Student: The target is an archaeal RNA polymerase sigma factor 70 region 4 type 2 domain-containing protein: MKNNKKKEEYISIPSHVLKDRTLSVLEALVEYLKEKQNLTYHEISILINRDERNIWTVYSRAKKKRENARKRNKK

The starting antibody Fv, numbered sequentially along each chain, is: VH: QVQLVESGGGLVQPGGSLRLSCAASGFTFSNGPMSWVRQAPGKGLEWVSAILGNLGLTYYADSVKGRFTISRDNSKNTLYLQMNSLRAEDTAVYYCARLVEGKGPQVYFYVWGQGTLVTVSS VL: QSALTQPASVSGSPGQSITISCTGTSSDVGSYSYVSWYQQHPGKAPKLMIYGDSNRPSGVSNRFSGSKSGNTASLTISGLQAGDEADYYCSSYVSNEIRYVFGTGTKVEIK

Predicted starting complex, target first:
């Protein structure tokens, strides 16, 4: 079953994406691809060769870590 | 207000070609996934094609692969469906839809256009 | 390119509750996927009623609820009203294959 146009893209990642130590490297990468490059989970899964469900989990962890860090700063 | 408006439907002979357009307003759909869904008269909904985020990956139902091409022009906020080698079974109302990702790897059809009728007949 | 199975029609009296089933496999309805539901009045575009198995978008009445057990998703409409008379479709996204599937559709009739 051929349900795609087979195309793998190359995307540059600015080094500053990894400066924030709140997140792991993978979390920072996925967050950048999701939010700054507006990629779907499937596009990210193709780009970095990981399962879509794993990509969603990584992104969810990143968002939770951001939320927790913000709450800690307010207290 | 988010709105999708399809155009370009009409009567075409078998083997002919037609290009559908879907103009978006009330949001910028650049980098967001979009889809075409069709409905033959008196029949159910059938997914046709999707174009995903900023990489622009494209996917098609088996029934249209090799004949239909989805594309978009983000500067015009417009989605296209180029339909070639049309067949009678392609007769349908074609809807443009915005896809949204939910939690988990879920995708659903959030906003729909009003549809444009394509009739493939001799 | 299989469709998800729905009953052709379901009927109920005003004020009653009805349930529409949507049956597939483990990969398209079961634990590895999520179901959405769409309402379509004659001559109109579909409208999203439920996403993620059970979530209602803003503006959808709480008379509409979604659930899932095994490989069957269900849409329940409580307090049936004349405006609920429409066709209803389930849909799912089959991840890793980028395949979107609709159910066969169910006509809801008020009697």
């Amino acid at each position: 079953m051929k349900n795609n146009k087979k195309k793998e893209e190359y995307i540059s990642i600015p080094s500053h994406v990894l400066k924030d130590r709140t997140l792991s490297v993978l979390e920072a990468l996925v967050e950048y691809l999701k939010e700054k490059q507006n990629l779907t989970y499937h596009e990210i899964s193709i780009l970095i060769n990981r399962d879509e469900r794993n990509i969603w989990t990584v992104y969810s962890r990143a968002k939770k870590k951001r939320e927790n860090a913000r709450k800690r700063n307010k207290k | 207000q988010v709105q999708l408006v399809e155009s370009g439907g009409g009567l075409v002979q078998p083997g002919g070609s037609l290009r559908l357009s879907c103009a978006a307003s009330g949001f910028t759909f650049s980098n967001g996934p979009m889809s075409w869904v069709r409905q033959a008269p008196g029949k159910g909904l059938e997914w046709v094609s999707a174009i995903l985020g900023n990489l622009g990956l494209t996917y098609y139902a088996d029934s249209v692969k090799g004949r239909f091409t989805i594309s978009r022009d983000n500067s015009k906020n417009t989605l296209y469906l180029q339909m070639n080698s049309l067949r009678a079974e392609d007769t349908a109302v074609y809807y443009c839809a915005r896809l949204v990702e939910g939690k988990g790897p879920q995708v659903y059809f959030y906003v729909w256009g009003q549809g444009t009728l394509v009739t493939v007949s001799s | 390119q299989s469709a998800l199975t729905q009953p052709a029609s379901v009927s109920g009296s005003p004020g009653q509750s009805i349930t529409i089933s949507c049956t597939g496999t483990s990969s398209d309805v079961g634990s590895y996927s999520y179901v959405s539901w769409y309402q379509q009045h004659p001559g109109k575009a579909p409208k999203l009623m439920i996403y993620g198995d059970s979530n209602r978008p803003s503006g959808v009445s709480n008379r509409f609820s979604g659930s899932k057990s095994g490989n069957t998703a269900s849409l329940t409409i409580s307090g049936l009203q004349a405006g609920d008379e429409a066709d209803y479709y389930c849909s799912s996204y089959v991840s890793n294959e980028i395949r979107y599937v609709f159910g066969t559709g169910t006509k809801v009739e008020i009697k």

Tutor: All structures and binding effects here are model predictions, so experiments might show something different.

Student: Does heavy-chain Gly53→Leu + light-chain Tyr93→Met lose or gain affinity relative to the starting design?

Tutor: Neither, by prediction. The glycine backbone hydrogen-bonds to target Glu43, and the tyrosine to target Glu52, whereas their replacements only graze those residues. The contacts don't explain why losing both bonds costs so little. The starting design remains the parent.

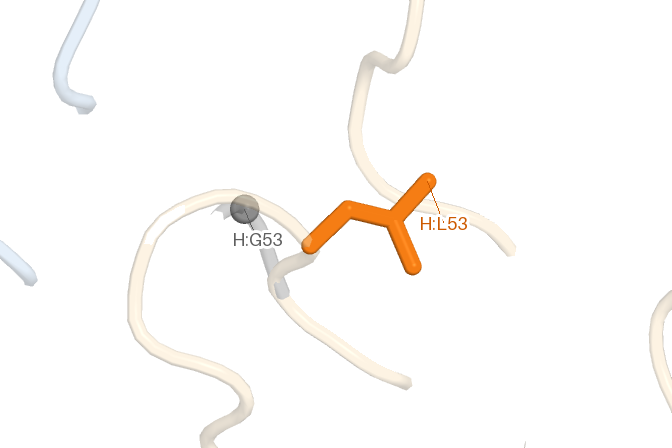
Heavy-chain Gly53→Leu, with old side chains gray, new ones orange and target residues blue throughout, though none is close enough to appear here. Each close-up shows one of several predicted models, with close polar atoms joined by dashes; only those that persist from model to model count as bonds in the text.

Student: Which direction does binding move with heavy-chain Leu55→Glu + Tyr59→Asp?

Tutor: Sharply downward, the prediction says. In CDR-H2, the leucine rests against target Ile11 and Glu43, and the tyrosine packs against and hydrogen-bonds to target His42. The variant has no reliable pose. A carboxylate beside Glu43 could be repelled, but either substitution may be responsible.

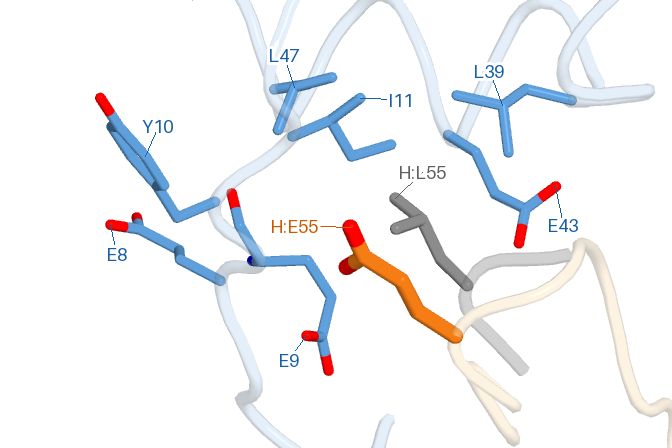
Heavy-chain Leu55→Glu overlaid on the parent's pose, near target Ile11, Leu39, Glu43 and Leu47.

Student: Does heavy-chain Glu101→Thr make the association less stable?

Tutor: Yes, it is predicted to be far less stable. This CDR-H3 glutamate forms a salt bridge with target Lys34, hydrogen-bonds to the Tyr41 backbone and lies against Thr40 and Tyr41. With threonine, no convincing pose emerges, probably because a short, neutral side chain cannot supply that anchor.

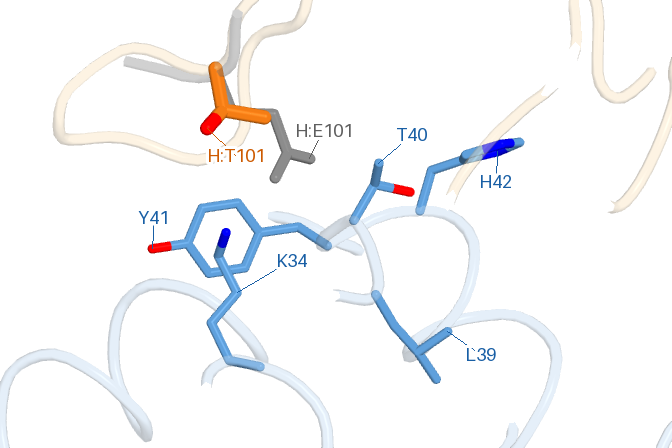
Heavy-chain Glu101→Thr beside target Lys34, Thr40 and Tyr41.

Student: Rate heavy-chain Leu57→Ile as positive, negative or null for affinity.

Tutor: Null is the expectation. Leucine leans on target Glu43, and isoleucine on target Ile46 instead. One modest packing contact seems to replace another, and the parent keeps leucine.

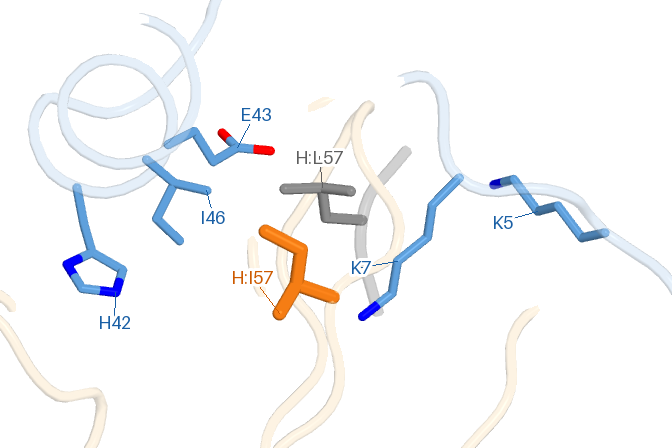
Heavy-chain Leu57→Ile near target Glu43 and Ile46.

Student: Does light-chain Tyr32→Glu lose or gain affinity?

Tutor: It gains predicted affinity. The CDR-L1 tyrosine merely lies against target Arg53, while glutamate forms a salt bridge with it, and light-chain Ser95 now touches that arginine too. Pairing opposite charges probably explains the gain. This variant becomes the parent.

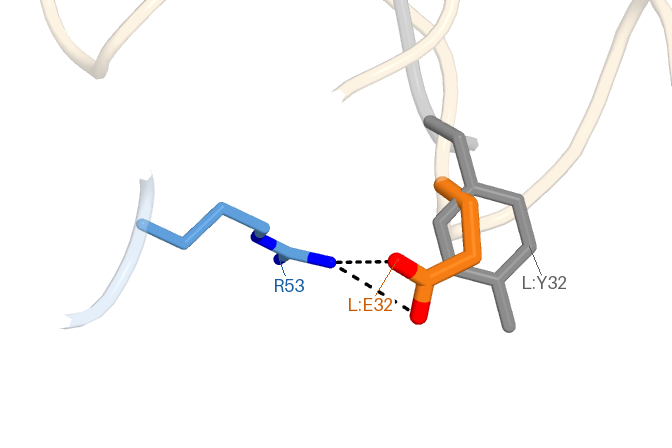
Light-chain Tyr32→Glu beside target Arg53.

Student: Which way does binding move with heavy-chain Asn54→Ser + Glu101→Asp?

Tutor: Downward, in the prediction. Serine keeps the asparagine's hydrogen bonds to target Gln37 and Glu43 but loses its packing against Leu39. Aspartate retains the glutamate's contacts, including the salt bridge. Heavy-chain Leu52 and Pro105 lose touch with target His42 and Tyr41, respectively. The shorter side chains may loosen the fit, though their effects can't be separated.

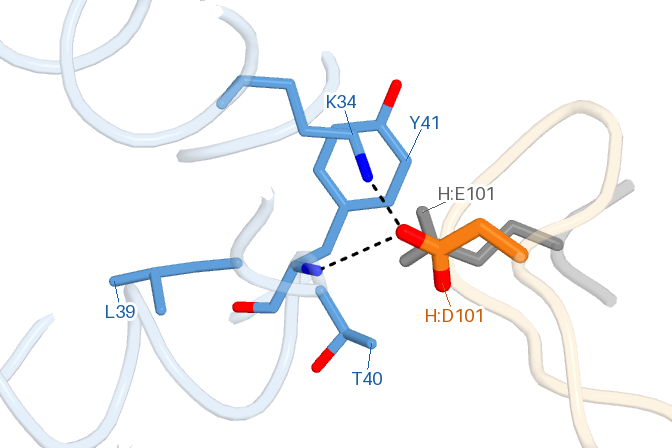
Heavy-chain Glu101→Asp beside target Lys34, Thr40 and Tyr41.

Student: Does heavy-chain Leu55→His + light-chain Glu97→Gln destabilize the association?

Tutor: Yes, modelled stability falls. In this parent, the leucine nestles against target Leu39, Glu43 and Leu47, and its backbone bonds to Glu43. Histidine makes no lasting contact. Light-chain position 97 only brushes target His42 either way, so I suspect the polar ring suits the leucine's largely hydrophobic patch poorly.

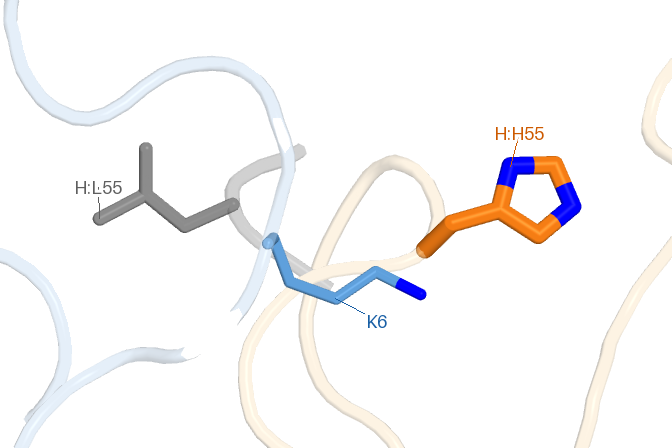
Heavy-chain Leu55→His near target Lys6, with the parent overlaid on the new pose.

Student: How would you rate heavy-chain Leu55→Val + light-chain Tyr93→Leu for affinity?

Tutor: Negative, as computed. Valine reaches only target Ile11, and the new light-chain leucine trades the hydrogen bond to target Glu52 for packing against His42. The pose shifts too. Since light-chain Tyr93 was replaced earlier without a net cost, valine's short reach is the likelier cause.

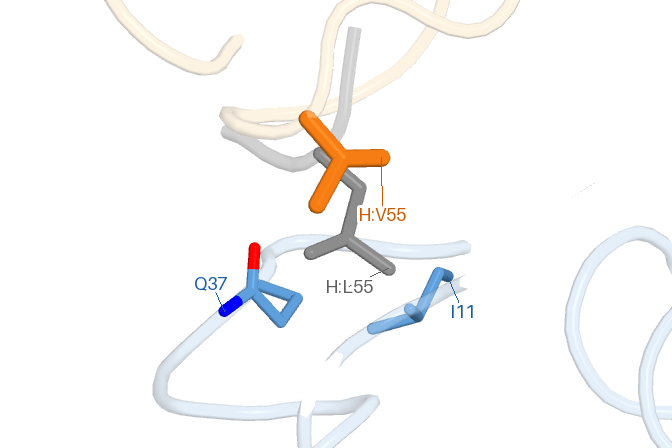
Heavy-chain Leu55→Val near target Ile11 and Gln37, with the parent overlaid on the new pose.

Student: Is affinity lost or gained with light-chain Tyr34→Leu + Asn96→Arg?

Tutor: A loss is predicted. The tyrosine hardly touches target Arg53, but the CDR-L3 asparagine hydrogen-bonds to target Asp51 and Glu52, using both side chain and backbone. Neither replacement holds a contact, and the light-chain Glu32 salt bridge disappears. Arginine's charge looks suitable for these acidic residues, but it may be too long to fit.

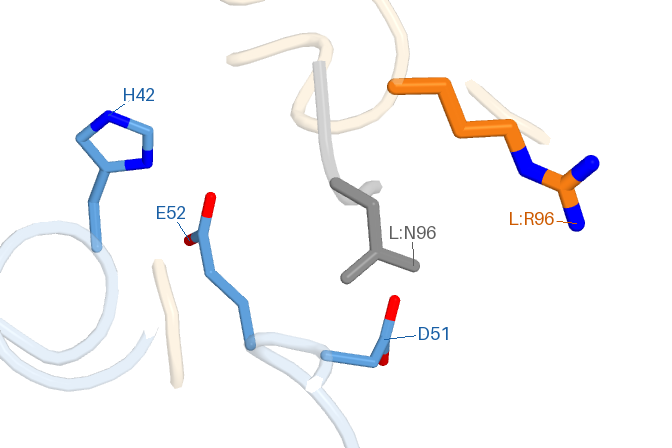
Light-chain Asn96→Arg near target His42, Asp51 and Glu52.

Student: Where does binding go with heavy-chain Glu101→Tyr + light-chain Asn96→His?

Tutor: Steeply downward, by prediction. The glutamate's links to target Lys34 and Tyr41 and the asparagine's to Asp51 and Glu52 give way to a complex with no dependable pose. Removing the anchoring charge could suffice, as the threonine trial suggests, so histidine's share is unknown.

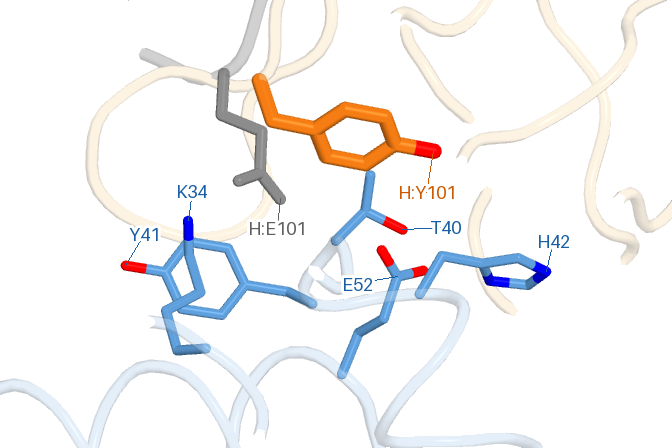
Heavy-chain Glu101→Tyr near target Lys34, Thr40 and Tyr41.

Student: Is the association less stable with heavy-chain Pro33→Thr + light-chain Asn96→Tyr?

Tutor: Yes, it is expected to weaken. The CDR-H1 proline sits against target Thr40, which threonine scarcely reaches. Tyrosine gives up the asparagine's hydrogen bonds and only skims target Met1. A bulky ring probably can't reproduce that compact polar fit, though both substitutions remove contacts.

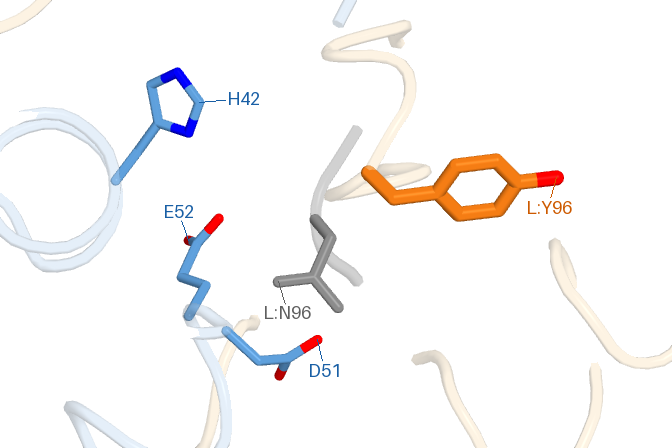
Light-chain Asn96→Tyr near target His42, Asp51 and Glu52.

Student: Rate heavy-chain Pro105→His + light-chain Glu32→Tyr: positive, negative or null?

Tutor: Negative for predicted affinity. The CDR-H3 proline fits among target Tyr41, Glu52, Arg53 and Trp56, and histidine keeps only Arg53. Tyrosine packs against that arginine and makes a backbone hydrogen bond to it, but the salt bridge is gone. Because this undoes an earlier gain, histidine can't be assigned the whole loss.

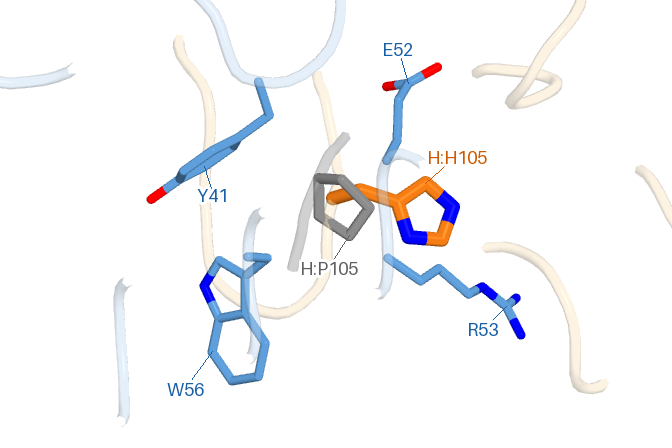
Heavy-chain Pro105→His among target Tyr41, Glu52, Arg53 and Trp56.

Student: Does the light-chain Ile98→Pro + Tyr100→Phe variant lose or gain affinity?

Tutor: It is predicted to gain. Proline rests on target His42 as isoleucine does, and neither aromatic residue steadily touches the target. Elsewhere, heavy-chain Tyr59 gains packing against target His42 and heavy-chain Lys103 against Trp56, while some other contacts fade. Proline might stiffen CDR-L3, but the contacts offer no clear explanation. Both substitutions pass into the new parent.

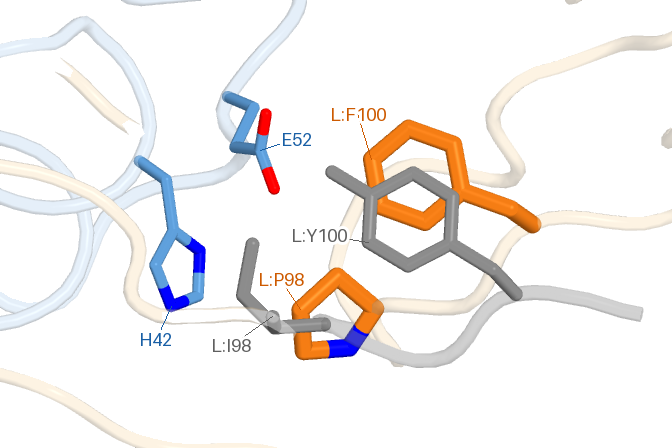
Light-chain Ile98→Pro + Tyr100→Phe, with target His42 and Glu52.

Student: Which direction does binding take with heavy-chain Ser30→Asn + Gly53→Ala?

Tutor: Upward, according to the prediction. Serine has no stable contact, whereas asparagine makes a backbone hydrogen bond to target Asn38. Glycine only grazes target Thr40 and Glu43 in this parent, while alanine packs against Leu39 and bonds to Glu43 through its backbone. A methyl group may fill space that the earlier leucine could not use, though either substitution could supply the gain. Both are carried forward.

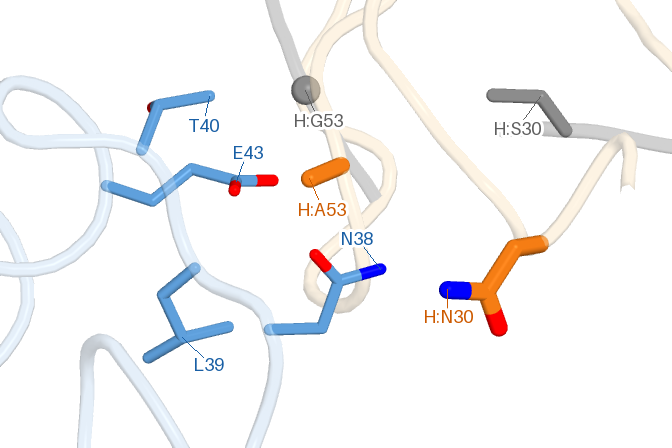
Heavy-chain Ser30→Asn + Gly53→Ala beside target Asn38, Leu39, Thr40 and Glu43.

Student: Does heavy-chain Gly32→Tyr + Gly56→Phe make the complex less stable?

Tutor: Yes, much less stable in the prediction. Heavy-chain position 32 makes no firm contact either way. Phenylalanine swaps the other glycine's backbone bond to target Glu43 for packing against Lys6. The new hydrogen bonds from heavy-chain Asn30 and Ala53 also vanish. Large rings may distort loops that depend on glycine's size and flexibility.

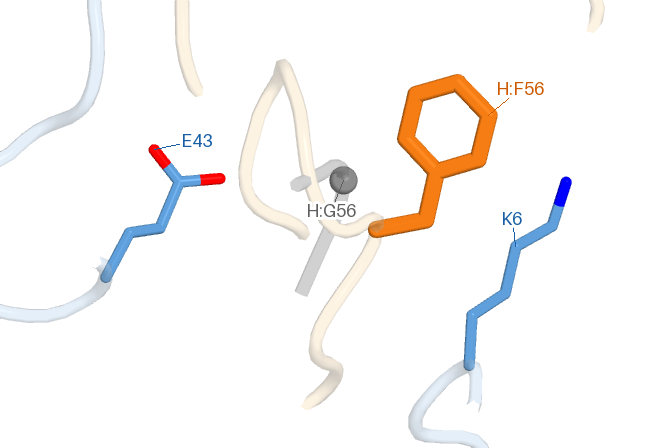
Heavy-chain Gly56→Phe near target Lys6 and Glu43.

Student: Is heavy-chain Lys103→Tyr positive, negative or null for affinity?

Tutor: Negative, as modelled. Both residues lie against target Trp56, but with tyrosine, heavy-chain Pro105 loses that tryptophan and light-chain Ser95 loses target Arg53. The ring may displace neighboring packing, which a new hydrogen bond from heavy-chain Thr58 to target Asn4 apparently doesn't offset.

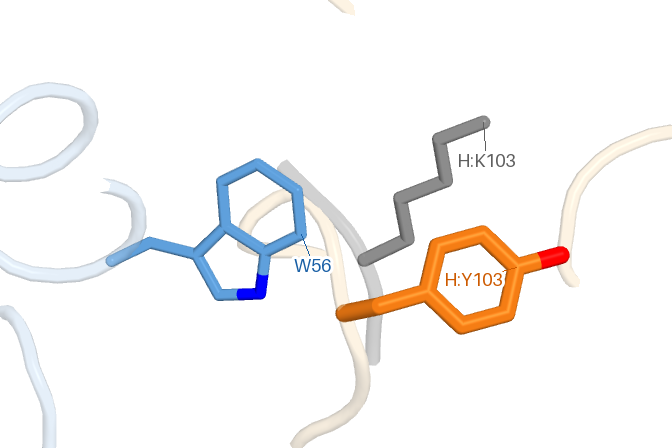
Heavy-chain Lys103→Tyr beside target Trp56.

Student: Does heavy-chain Tyr59→Gln + light-chain Asn96→Ala lose or gain affinity against the parent?

Tutor: It loses a great deal of predicted affinity. Glutamine only brushes target Asn4 and His42, without the tyrosine's packing or hydrogen bond. Alanine keeps none of the asparagine's bonds to target Asp51 and Glu52. Removing both sets of contacts plausibly explains the size of the drop.

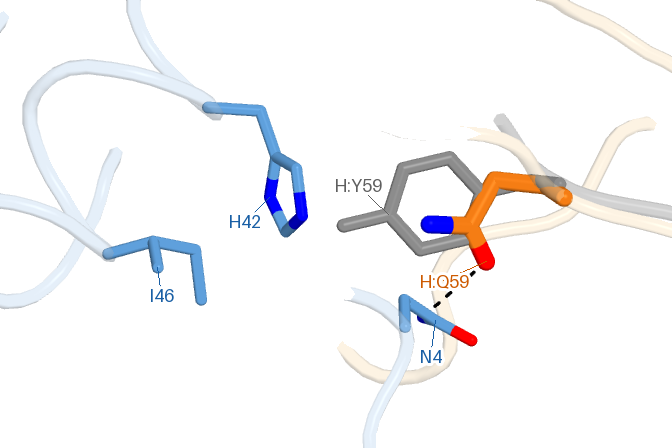
Heavy-chain Tyr59→Gln near target Asn4, His42 and Ile46.

Student: Which design comes out best overall?

Tutor: The current parent, combining heavy-chain Ser30→Asn + Gly53→Ala with light-chain Tyr32→Glu + Ile98→Pro + Tyr100→Phe. Its modelled interface is confident, and it is predicted to bind far better than the start. Its sequence is: VH: QVQLVESGGGLVQPGGSLRLSCAASGFTFNNGPMSWVRQAPGKGLEWVSAILANLGLTYYADSVKGRFTISRDNSKNTLYLQMNSLRAEDTAVYYCARLVEGKGPQVYFYVWGQGTLVTVSS VL: QSALTQPASVSGSPGQSITISCTGTSSDVGSESYVSWYQQHPGKAPKLMIYGDSNRPSGVSNRFSGSKSGNTASLTISGLQAGDEADYYCSSYVSNEPRFVFGTGTKVEIK

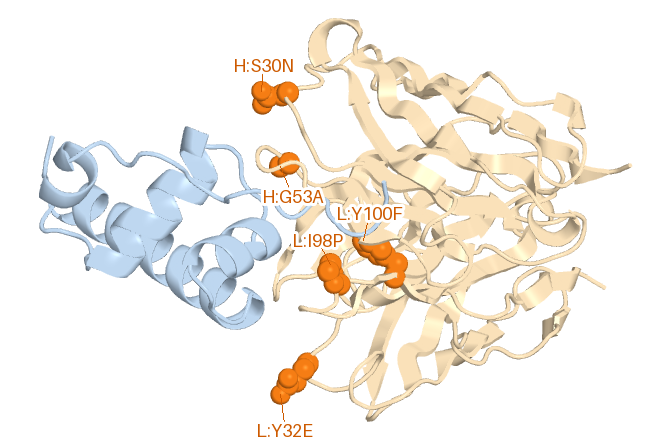
The final complex, with the target pale blue, the binder pale orange and the substituted side chains as orange spheres.

Student: So what does this target want from a binder?

Tutor: The predictions favor acidic partners for target Lys34 and Arg53, supplied by heavy-chain Glu101 and light-chain Glu32. Single substitutions support both.

Most other preferences come from paired substitutions and are less certain. Around target Leu39 and Glu43, the heavy chain does best with small Ala53 and Gly56 offering backbone hydrogen bonds, and hydrophobic Leu55 reaching to target Leu47. Heavy-chain Asn30 and Asn54 provide polar contacts to the target's Gln37–Asn38 stretch. Target His42 suits the ring and hydroxyl of heavy-chain Tyr59, with light-chain Pro98 alongside. Target Asp51 and Glu52 suit compact, polar light-chain Asn96, and target Trp56 suits heavy-chain Lys103 and Pro105.

The predictions argue against removing either acidic charge, putting a shorter or polar residue at heavy-chain 55, replacing heavy-chain Tyr59 or light-chain Asn96, and adding aromatic bulk at heavy-chain 103 or in place of heavy-chain Gly32 and Gly56 together.